The binder covered a mixed surface of strand, helix and loop on the plasmid maintenance system killer protein from Pyramidobacter. The patch took in the target's N-terminal strand, nearby helical segments and a stretch of strand and loop toward the C-terminus.

Target sequence: MLTTFKSKRLERVCTSDKAAIRAYGVEMAGKLVQRLNEIHAADSVDFLLAHRIGRCHELHGNLEGTLAMDLVQPHRLLFTRDGRIQGIEAVKITKIENDYH

Starting minibinder, 92 residues: SDEGLTDEQTIEKIRKLIEFFREIAEKEPGSDAGIRSAIFARLASKLFDSWMPSYEGGKPPMSALELLKLLKTEAKQLGLKDQLAEFDKLNN

Nothing here was measured, and both the structures and the outcomes are a model's predictions. Each mutant made one edit to the baseline, meaning the best binder design up to that point, and was compared with it.

## Mutant 1: Q77N

Q77N, in the binder's third helix, made binding more likely by the model. The starting design could not be placed reliably, whereas N77 hydrogen-bonded to the backbone of target T3 and rested against target F5. Asparagine keeps glutamine's amide on a shorter arm, which may have suited the distance to that strand. This mutant became the baseline.

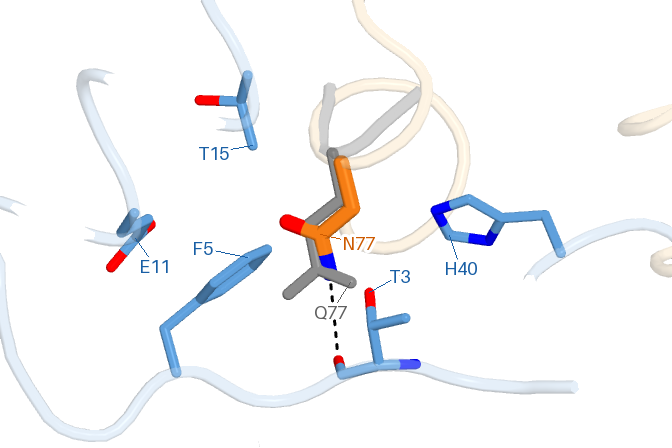
Q77N near target T3, F5 and T15, with the old side chain in gray, the new one in orange and target residues in blue. Throughout, dashed lines are the polar contacts of just the one model drawn; the description keeps to bonds found in a majority of the models.

## Mutant 2: R36V

With R36V in the second helix, the modelled interaction got weaker. R36 had formed a salt bridge with target D17, and the valine mutant had no dependable pose. A short, neutral side chain cannot pair with a carboxylate, which probably explains the loss. Arginine stayed.

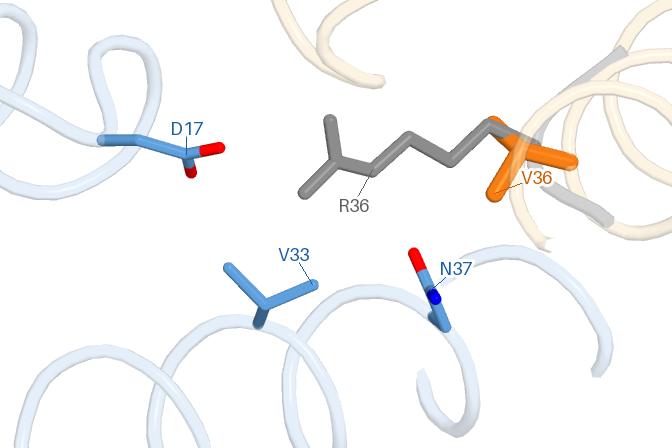
R36V beside target D17, V33 and N37.

## Mutant 3: P61S

The loop edit P61S gave a design that the model judged more likely to bind. Proline had only leaned on target Q86, while serine hydrogen-bonded to it. Binder L43 also gained contact with target M1, and binder L47 with target L2, so the benefit may have come partly from better seating of the second helix. S61 was carried forward.

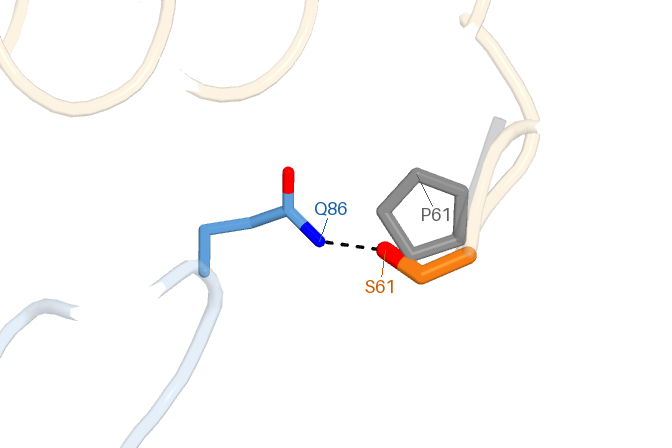
P61S next to target Q86.

## Mutant 4: L43V

L43V, in the second helix, left the design far less likely to bind, by the model. Leucine had packed against target M1 and L2, and with valine the binder's placement became uncertain. Valine is still hydrophobic, but it is shorter and less favorable in a helix, so it may have failed to fill the same space. The edit was dropped.

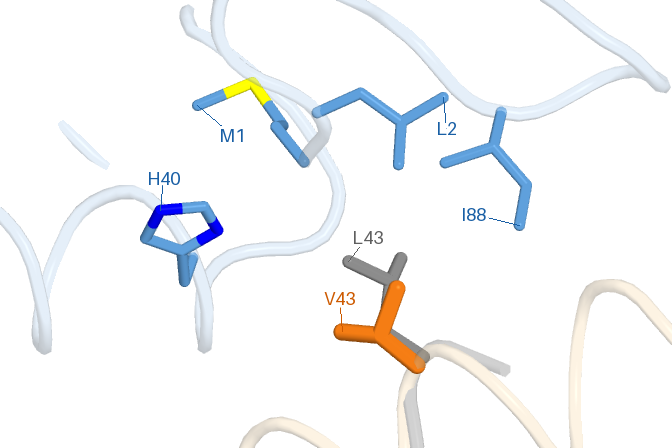
L43V among target M1, L2, H40 and I88.

## Mutant 5: L47H

One helical turn along, L47H made the modelled interaction much weaker. L47 had sat against target L2, Q86 and I88, and the histidine mutant yielded no reliable complex. A flat, polar ring was presumably a poor match for this largely aliphatic patch. The baseline kept leucine.

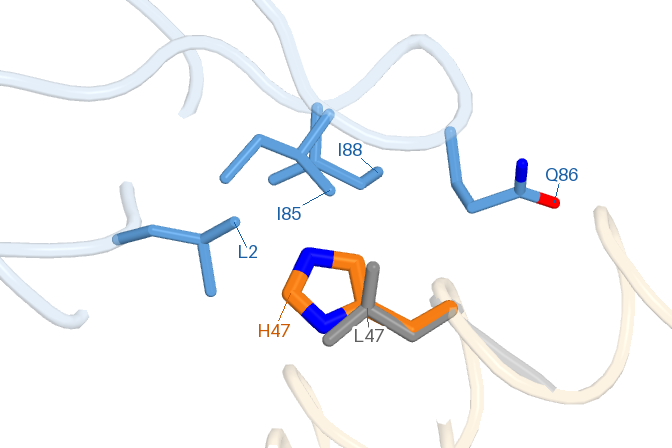
L47H laid onto the earlier design's pose, with target L2, I85, Q86 and I88.

## Mutant 6: E74F

The model rated E74F, in the third helix, less likely to bind. Both side chains touched target L2, but contacts disappeared elsewhere: binder L43 with target M1, binder K46 with target I88, and binder W51 with target Q86. The bulky ring may have shifted the binder enough to loosen its second helix. It was not kept.

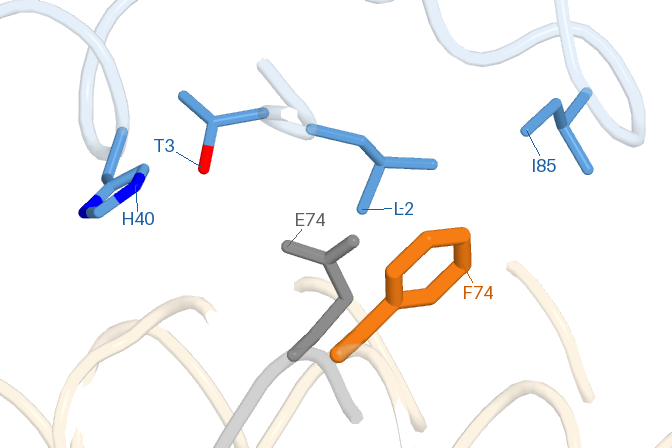
E74F with target L2, T3, H40 and I85.

## Mutant 7: L47K

After L47K in the second helix, the modelled interaction got far weaker. Leucine's packing against target L2, Q86 and I88 gave way to a pose too uncertain to interpret. Burying a charge without a partner is costly, and together with the histidine result this suggested that the position needed a nonpolar side chain. L47 remained.

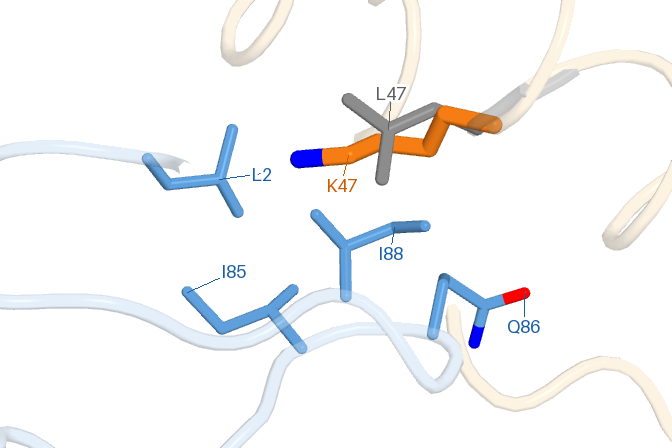
L47K superimposed on the earlier design's pose, beside target L2, I85, Q86 and I88.

## Mutant 8: E74Q

E74Q, in the third helix, made the design far more likely to bind, by the model. Glutamine kept the contact with target L2 and added a hydrogen bond to the backbone of target T3. It is about the size of glutamate, but is neutral and can donate hydrogen bonds. Neither charged glutamate nor phenylalanine offers a side-chain donor, which plausibly explains why the amide did best. Q74 joined N77 and S61 in the baseline.

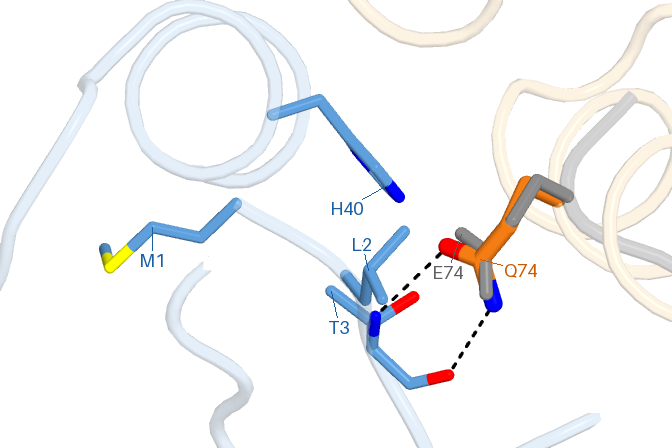
E74Q alongside target M1, L2, T3 and H40.

## Mutant 9: L43P

With L43P in the second helix, the modelled interaction became much weaker. Leucine had covered target M1 and L2, whereas proline held no consistent contact with the target. Proline lacks the backbone NH that a helix relies on and, like valine, falls short of leucine's reach, so either effect could have contributed. The edit was discarded.

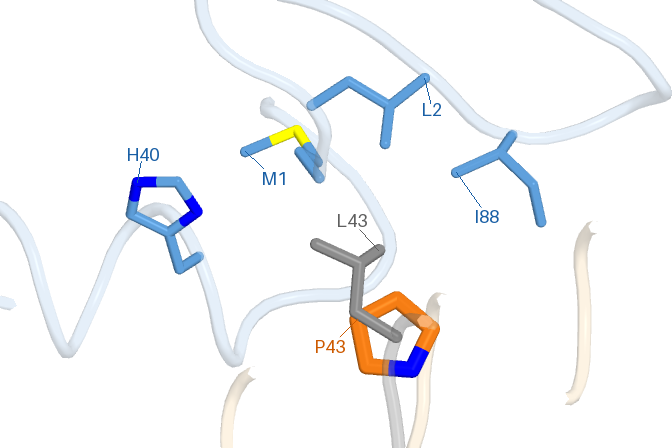
L43P near target M1, L2, H40 and I88.

## Mutant 10: S61Q

S61Q, in the loop, left the design about as likely to bind, by the model. Serine had hydrogen-bonded to target Q86. Glutamine did too, while also reaching that residue's backbone and packing against it. The extra contacts brought no clear benefit, perhaps because ordering a longer side chain has its own cost. Serine stayed.

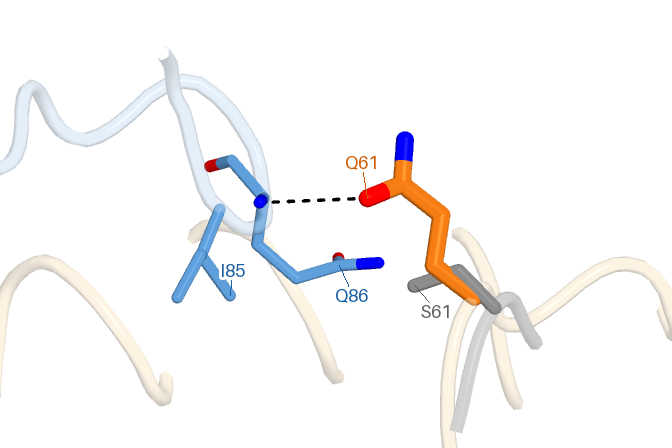
S61Q with target I85 and Q86.

## Mutant 11: I39A

I39A, in the second helix, weakened the modelled interaction. Isoleucine had spanned target N37, H40 and A41, while alanine only grazed H40. Binder I35 picked up contact with target N37, and binder R42 bonded to the backbone of target H40, but binder N77 lost a hydrogen bond to target T3 and its contact with target T15. The gains apparently did not offset these losses, and I39 was retained.

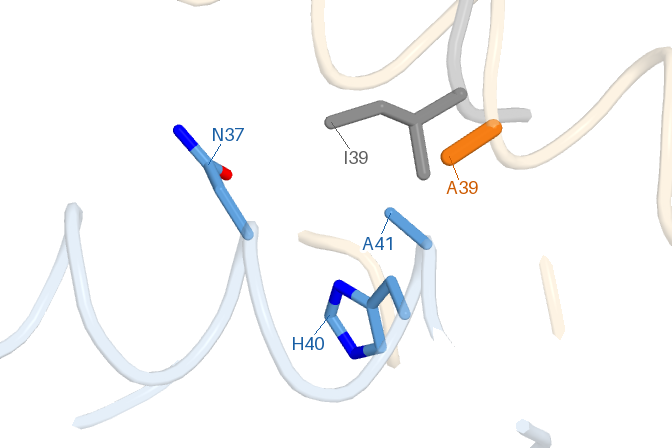
I39A facing target N37, H40 and A41.

## Mutant 12: W51N

By the model, W51N in the second helix was far less likely to bind. Tryptophan had lain against target Q86, and asparagine kept that contact while adding a hydrogen bond, so the contacts alone did not explain the drop. The large ring may have shielded the interface or supported the binder's own fold. Tryptophan was kept.

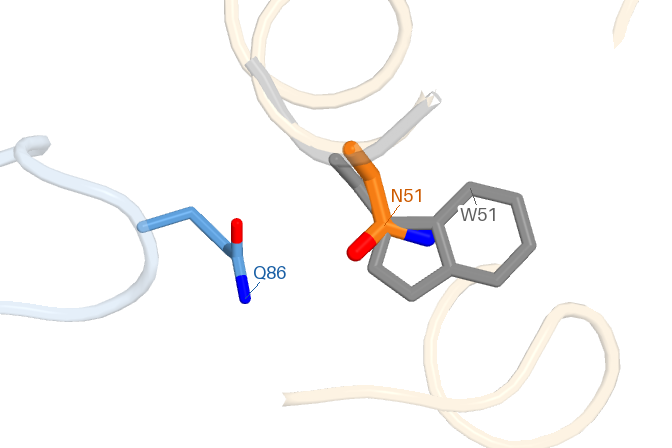
W51N beside target Q86.

## Mutant 13: S50N

S50N, in the second helix, left the modelled interaction essentially unchanged. Serine and asparagine each touched target Q86 and hydrogen-bonded to its backbone, so either small polar side chain seemed able to do the job. The baseline kept S50.

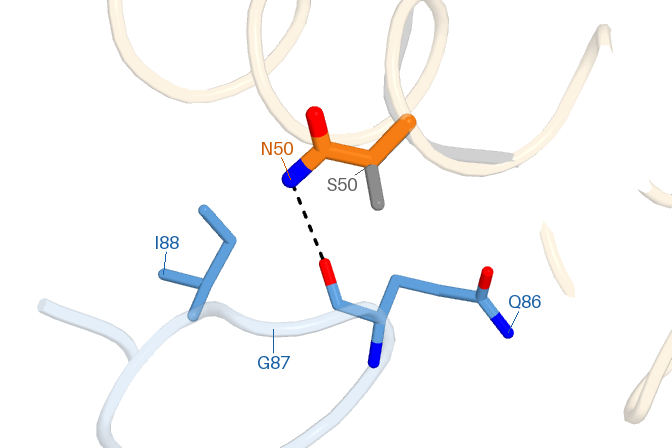
S50N near target Q86, G87 and I88.

## Mutant 14: N77D

N77D, in the third helix, made binding much less likely by the model. In the baseline, N77 hydrogen-bonded to both the backbone and side chain of target T3 and packed against target F5 and T15. With aspartate, no trustworthy pose emerged. Aspartate has nearly the same shape but trades a hydrogen-bond donor for a negative charge. Given the earlier glutamine result, the position appeared to need both an amide and a short reach, and N77 stayed.

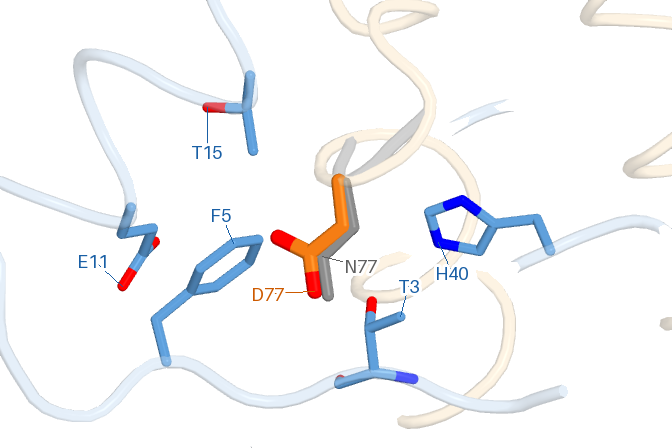
N77D overlaid on the earlier design's pose, with target T3, F5, E11 and T15.

## Mutant 15: R42K

The modelled interaction held about steady with R42K in the second helix. Arginine had made a salt bridge with target D43 and a hydrogen bond to the backbone of target A41, while lysine made no lasting target contact. Those bonds may have been worth little, as is common where water competes for polar groups. The edit was not adopted.

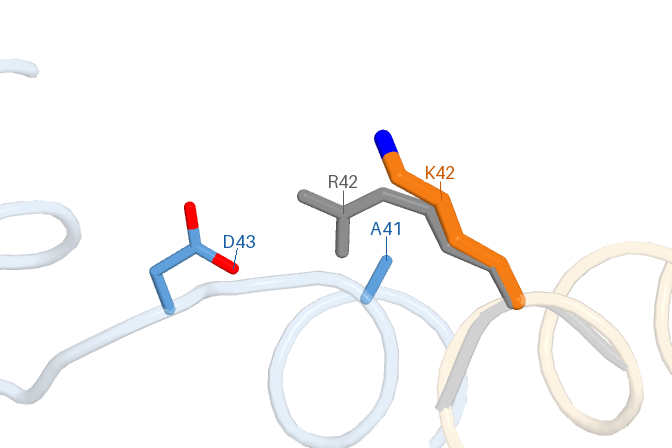
R42K next to target A41 and D43.

## Mutant 16: W51Q

W51Q, in the second helix, produced a far weaker modelled interaction. Like asparagine, glutamine preserved the contact with target Q86 and added a hydrogen bond to it, so again the contacts did not account for the result. Amides of both lengths fared badly, which pointed to tryptophan's bulk or aromatic surface as the useful feature. W51 remained.

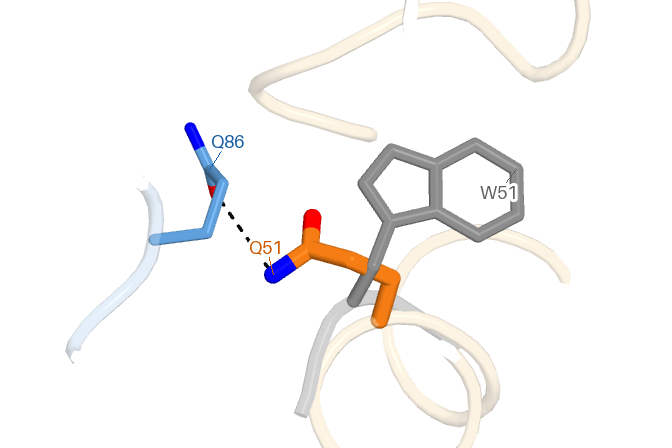
W51Q with target Q86.

## Mutant 17: L78I

L78I, in the third helix, was about as likely to bind as the baseline, by the model. Both isomers rested against target H40. Binder N77 lost a hydrogen bond to target T3 and its contact with target T15 at no evident cost. That suggested the same losses in I39A had mattered less than the missing isoleucine. Leucine was retained.

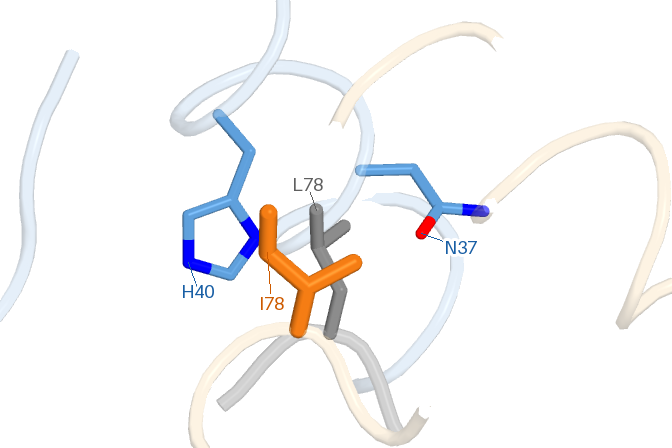
L78I beside target N37 and H40.

## The resulting design and what the predictions favor

The best design was mutant 8, which carried Q77N, P61S and E74Q. By the model, it was far more likely to bind than the start, and its interface was predicted with confidence.

Final sequence: SDEGLTDEQTIEKIRKLIEFFREIAEKEPGSDAGIRSAIFARLASKLFDSWMPSYEGGKPSMSALELLKLLKTQAKNLGLKDQLAEFDKLNN

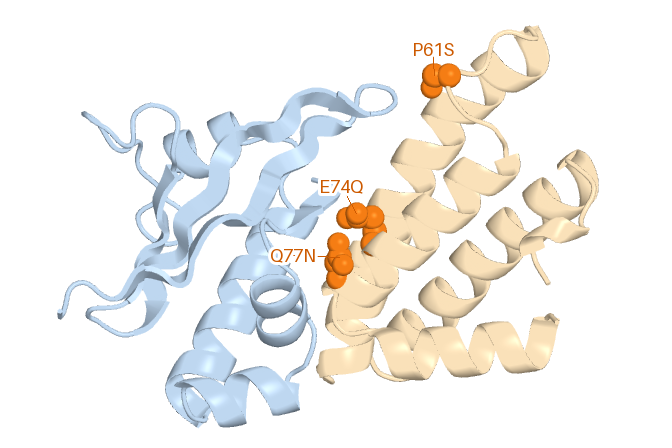
The whole final complex, with the target in pale blue, the binder in pale orange and side chains that differ from the start as orange spheres.

The predictions favored a substantial hydrophobic face on the binder's second helix. In the final complex, I39 lay against target N37, H40 and A41, L43 against target M1 and L2, L47 against target I85, Q86 and I88, and W51 against target Q86. On the third helix they favored neutral amides, Q74 and N77, each able to reach the backbone of target T3. They also preferred arginine at binder position 36, opposite target D17, and a hydrogen-bonding residue at loop position 61, either serine or glutamine, for target Q86.

Binder positions 42, 50 and 78 tolerated the conservative edits tried. Binder K46 formed a salt bridge with target D43, and binder D32 sat near the like charge of target D17, but neither was edited, so their importance remained unknown. The changes to avoid, by the model, were shrinking binder positions 39, 43 or 51, putting a polar or charged group at 47, removing the arginine at 36, placing a bulky ring at 74, and presenting a carboxylate to the target's N-terminal strand from 74 or 77.